Side-chain changes in a nanobody against a GrpB family protein

The target is a GrpB family protein from Gammaproteobacteria: MSIGLQRGRVLLASYSTKWPKAYEQERLRLLNVAGDVITRIEHIGSTSVPGIQAKPIIDIGLEVDSLEALETLAKRLPPDVYQYFGERDISGDFFFTKGSQECRTHYIHVSLVESDRLERYLIFRNALRHDSLLARQYDQLKQRLVLEFPNDRKTYSKQKGEWIEEVIRTQRPR

The starting binder is a nanobody, numbered sequentially along its chain: QVQLVESGGGLVQPGRSLRLSCAASGYSVSDFSIAWYRQAPGKQRELVASISINGNTNYADSVKGRFTISRDNGKNTVYLQMNSLKPEDTAVYYCNVIRGPYWGQGTQVTVSS

Nothing here is measured: all structures and binding effects are computational predictions.

1. Problem: How does a variant with Y to W at position 27 in CDR1 and I to P at position 53 in CDR2 rank against the starting nanobody? Solution: Far below it in predicted binding. Binder Y27 lies against target Q83, F85 and Q101 and hydrogen-bonds to R104, while binder I53 grazes target D89. The variant has no reliable pose. A bulkier ring or a proline-constrained loop could be responsible.

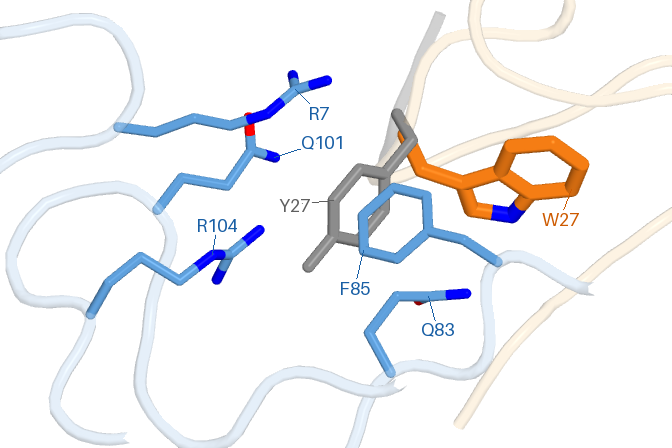
Y to W at position 27 is overlaid on the earlier pose near target Q83, F85 and R104, with the old side chain gray, the new orange and the target blue. Each close-up shows one of several predicted models, with close polar atoms joined by dashes; some don't hold up in repeat predictions, and the text doesn't count them.

2. Problem: Is there any binding benefit from F to L at position 32 and S to D at position 33, both in CDR1? Solution: None, the pair is a large predicted liability. Binder F32 rests on the target strand at Q83 and F85, and binder S33 skims target E87. The variant cannot be placed with confidence, and neither change can be blamed alone.

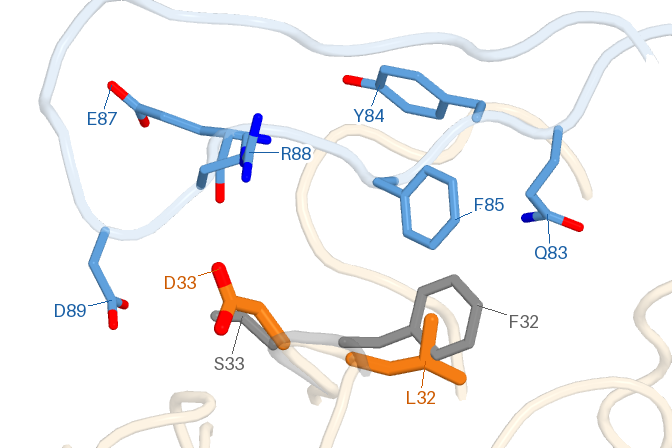
F to L at position 32 and S to D at position 33 are overlaid on the earlier pose near target F85 and E87.

3. Problem: Is binding lost with D to L at position 31 in CDR1? Solution: Yes, predicted binding declines sharply. Binder D31 forms a salt bridge with target R7 and touches F85, whereas the variant finds no dependable pose. Leucine is similar in size but uncharged, which suggests that the charge pairing matters.

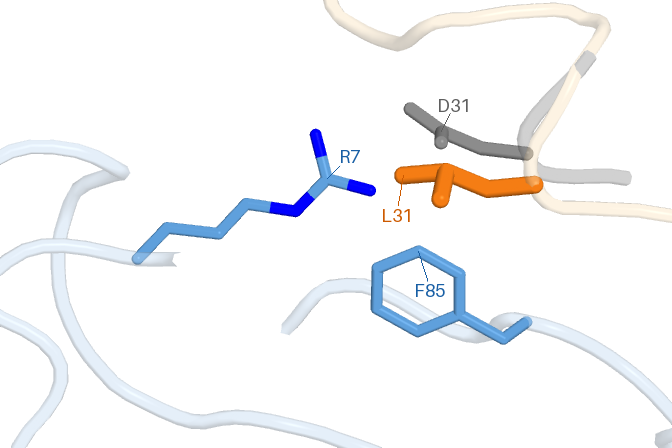
D to L at position 31 is overlaid on the earlier pose near target R7 and F85.

4. Problem: Where do we rank a variant with N to G at position 54 in CDR2, plus R to M at position 99 and P to D at position 101 in CDR3? Solution: Far below the running best, still the starting design, in predicted binding. Binder N54 hardly reaches target D89, binder R99 lies on target L67, and binder P101 meets target A74 and K75. No trustworthy pose remains. Aspartate may suit that partly nonpolar helix face poorly, but the changes are not separated.

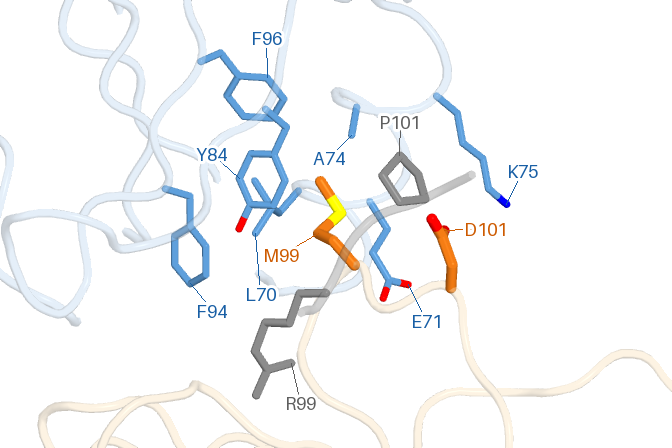
R to M at position 99 and P to D at position 101 appear with target L70, A74, Y84 and F94.

5. Problem: Does binding benefit from P to F at position 101? Solution: Yes, a benefit is predicted, and this variant becomes the running best. Where proline touches target A74 and K75, phenylalanine reaches L70, E71, A74 and Y84, plausibly filling a hydrophobic patch between helix and strand. Binder S33, I98 and R99 also gain hydrogen bonds to target R88, E87 and Y84, respectively, although binder Q1, Y27 and F32 give up some contacts.

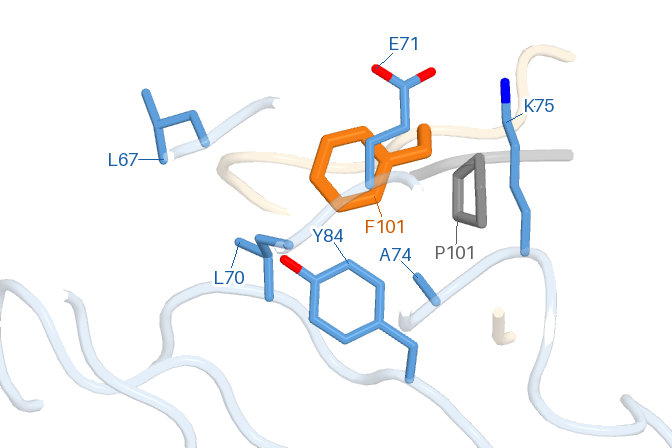
P to F at position 101 appears with target L70, E71, A74 and Y84.

6. Problem: Is binding lost with F to K at position 101? Solution: Yes, a steep loss is predicted. The ring's packing against target L70, E71, A74 and Y84 gives way to an uncertain pose. Lysine could in principle pair with target E71, but the patch appears to prefer a nonpolar partner.

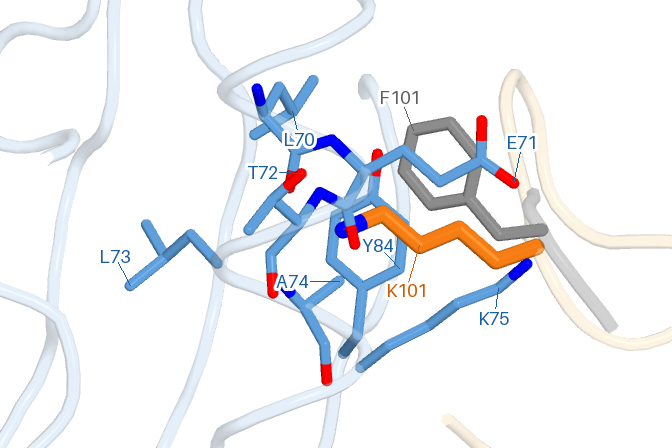
F to K at position 101 is overlaid on the earlier pose near target L70, E71 and Y84.

7. Problem: How do Y to I at position 27 and S to Q at position 33 together compare with the running best? Solution: Predicted binding is far weaker. In the running best, binder Y27 hydrogen-bonds to target Q83 and lies against Q83, F85 and Q101, while binder S33 bonds to the backbone of target R88. The variant has no convincing pose. Isoleucine lacks the hydroxyl and glutamine outreaches serine, so either could disturb these bonds.

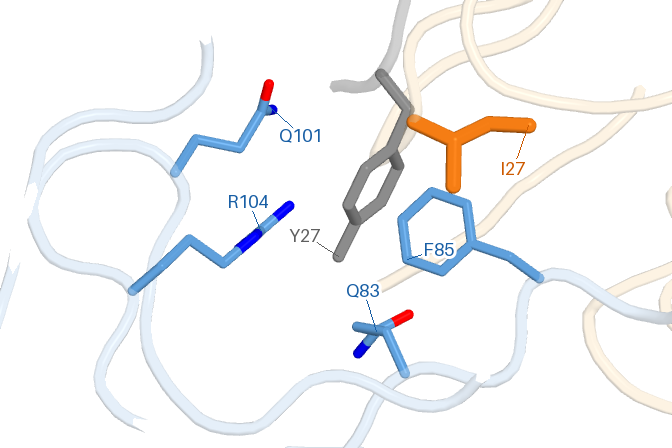
Y to I at position 27 is overlaid on the earlier pose near target Q83, F85 and Q101.

8. Problem: Is anything gained from S to D at position 33 with F to R at position 101? Solution: No, they are a severe predicted liability. Binder S33's bond to target R88 and binder F101's packing on the helix are replaced by no reliable arrangement. Given the lysine result, charge at position 101 is the likelier cause.

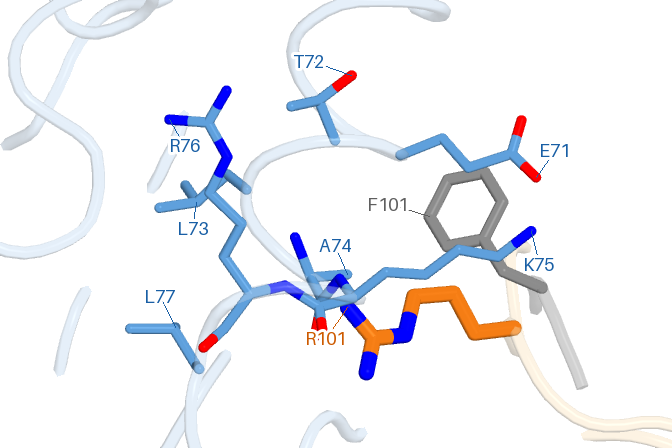
F to R at position 101 is overlaid on the earlier pose near target E71, A74 and K75.

9. Problem: Is binding lost with N to Y at position 54? Solution: No, predicted binding improves, and Y54 joins the running best. Asparagine only brushes target D89, whereas tyrosine hydrogen-bonds to it and lies against both D89 and K154. The longer side chain seems to span a gap, offering a ring for packing and a polar tip. Binder Q1 also gains contacts with target Y82 and Q83.

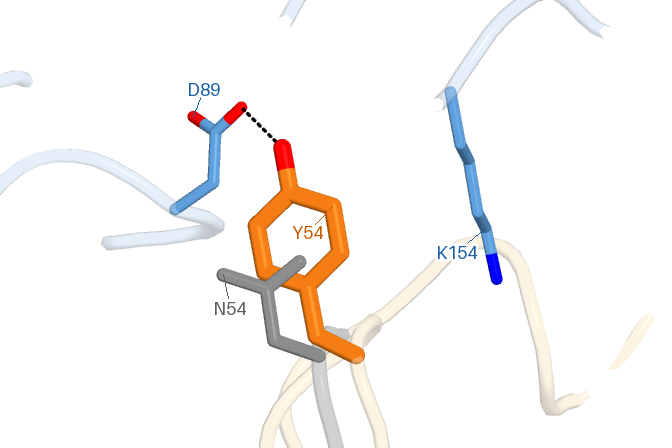
N to Y at position 54 appears with target D89 and K154.

10. Problem: Where does a variant with S to D at position 33 and Y to F at position 102 in CDR3 rank? Solution: About level in predicted binding, so the running best stands. Binder D33 still touches target R88 but loses serine's bond to its backbone. Binder F102 loses the bond to target A74's backbone and rests on A74, K75 and Y84. Added packing may offset the lost bonds. Evidently D33 can be tolerated in this setting.

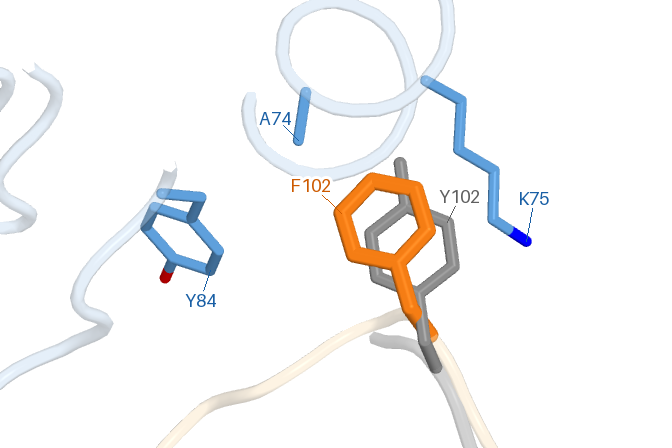
Y to F at position 102 appears with target A74, K75 and Y84.

11. Problem: Is there any benefit from F to R at position 32? Solution: None, it is a predicted liability. Arginine still lies on target F85, but binder Q1 loses contacts with target P79, Y82 and Q83, while binder D31 and I98 add packing. A charged side chain is probably a poorer partner for the target's aromatic ring.

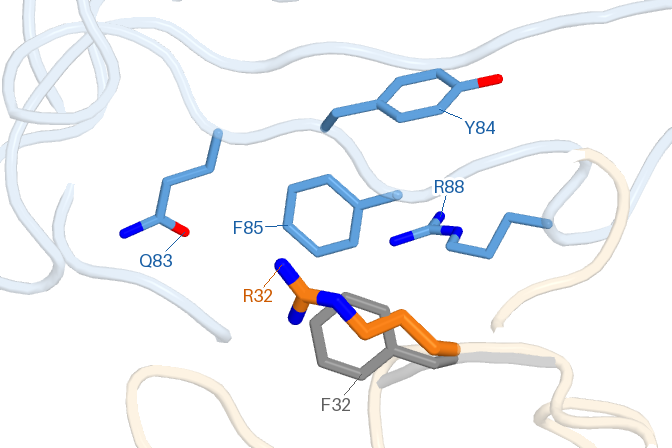
F to R at position 32 appears with target Q83, F85 and R88.

12. Problem: Is binding lost with D to W at position 31? Solution: Yes, predicted binding falls greatly. Tryptophan cannot reproduce the salt bridge to target R7, and no credible pose emerges. With leucine faring similarly, the acid seems more valuable here than hydrophobic surface.

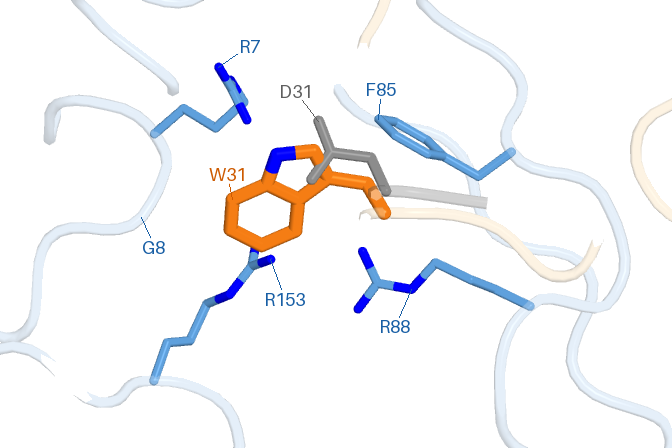
D to W at position 31 is overlaid on the earlier pose near target R7, F85 and R88.

13. Problem: How does S to T at position 30 in CDR1 rank? Solution: Roughly level with the running best in predicted binding, and it is not kept. Serine scarcely reaches target K154, and threonine makes no lasting contact, so the extra methyl group probably has little to act on.

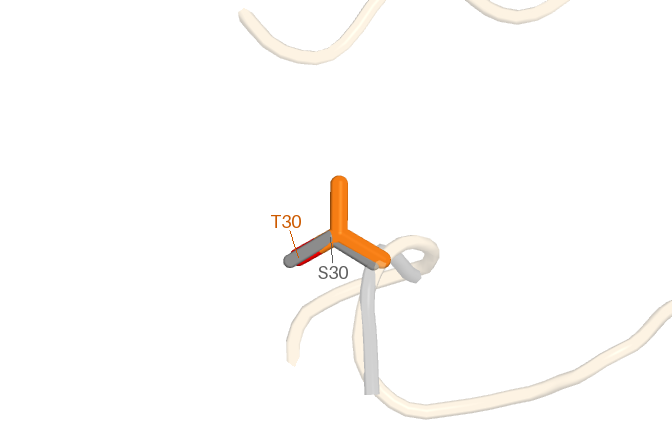
S to T at position 30 appears with no target residue near enough to draw.

14. Problem: Does binding benefit from Y to G at position 27? Solution: Neither benefit nor harm is predicted, and tyrosine stays. Glycine gives up the packing on target Q83, F85 and Q101 and the hydrogen bond to R104. Binder D31 gains contact with target F85, but the contacts do not really explain why losing a whole ring costs so little.

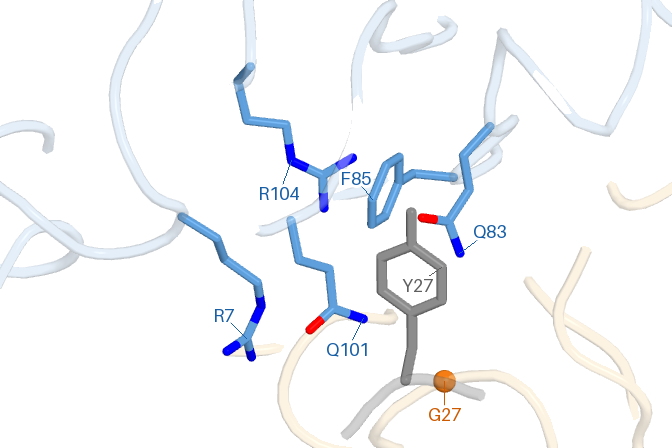
Y to G at position 27 appears with target Q83, F85, Q101 and R104.

15. Problem: Is binding lost with Y to F at position 27? Solution: Yes, the predicted decline is large. Phenylalanine retains only the contact with target F85, and binder Q1 loses its bonds to target Y82 and Q83. It is tempting to blame the missing hydroxyl, yet glycine lacks it too. Perhaps a ring without its polar anchor is worse than no ring, though the contacts leave this unsettled.

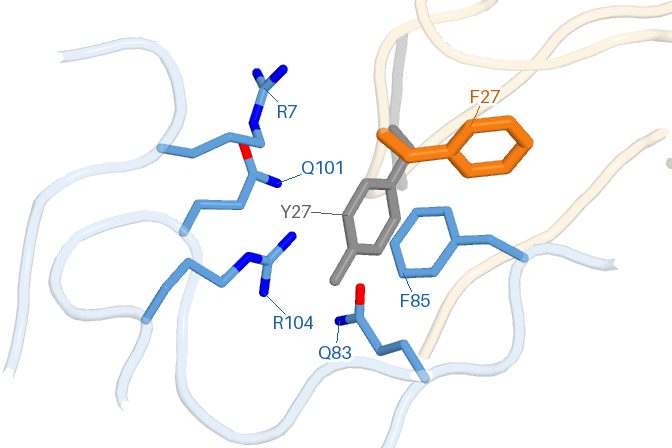
Y to F at position 27 appears with target Q83, F85, Q101 and R104.

16. Problem: Where do we place a variant with S to K at position 33, plus V to I at position 97 and Y to N at position 102 in CDR3? Solution: Above the running best in predicted binding, so all three changes carry forward. Binder V97 only grazes target F85 and G86, whereas the larger isoleucine settles against Y84 and F85. Binder K33 touches target R88, binder N102 hardly meets target K75, and both positions lose their hydrogen bonds to the target backbone. Better packing on the strand may outweigh those losses, but no variant isolates it.

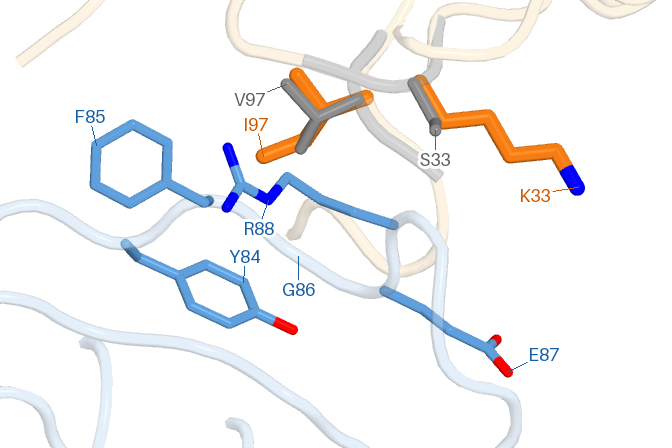
V to I at position 97 and S to K at position 33 appear with target Y84, F85 and R88.

17. Problem: Is there any benefit from F to L at position 32 with I to Q at position 53? Solution: Yes, a gain is predicted, and both are kept. Binder L32 preserves the nonpolar contact with target F85. Binder Q53 stays against target R88 and hydrogen-bonds to D89, which isoleucine can only touch. Binder Y27, Y54 and N56 gain bonds to target Y84, S157 and K154, respectively, while contacts with target P79 and Q101 are lost. Glutamine plausibly suits this charged loop, though the credit belongs to the pair. L32 also occurs in variant 2, so the accompanying residues appear to matter.

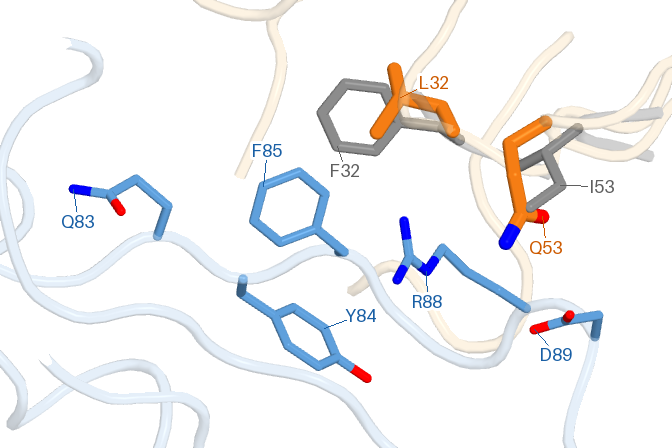
I to Q at position 53 and F to L at position 32 appear with target F85, R88 and D89.

Variant 17 is the best overall, with a confidently modelled interface and far better predicted binding than the start: QVQLVESGGGLVQPGRSLRLSCAASGYSVSDLKIAWYRQAPGKQRELVASISQYGNTNYADSVKGRFTISRDNGKNTVYLQMNSLKPEDTAVYYCNIIRGFNWGQGTQVTVSS

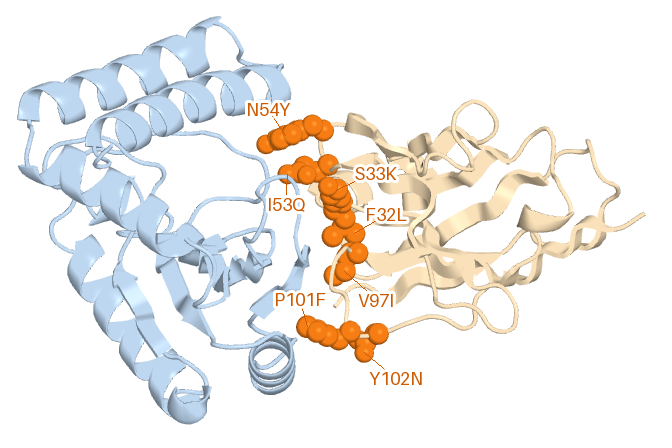
The final complex shows the target in pale blue and the binder in pale orange, with side chains that differ from the start as orange spheres.

What, then, does this target want? The predictions favor a nonpolar center, with an aromatic ring at binder position 101 against target L70, E71, A74 and Y84, and hydrophobic side chains at binder positions 32 and 97 over target F85. Beside them, the backbones of binder I98 and R99 hydrogen-bond to target E87 and Y84.

Around that center they favor polar partners: aspartate at binder position 31 for target R7, tyrosine at binder position 54 for the target helix bearing R153, K154 and S157, and possibly glutamine at binder position 53 for target D89. Single changes support binder D31, Y54 and F101, whereas L32, K33, Q53, I97 and N102 are supported only in combination.

The predictions argue against charge at binder positions 32 and 101, hydrophobic replacements for binder D31, and phenylalanine at binder position 27, where tyrosine and glycine fare about equally. Binder positions 30, 33 and 102 appear to leave more room for variation.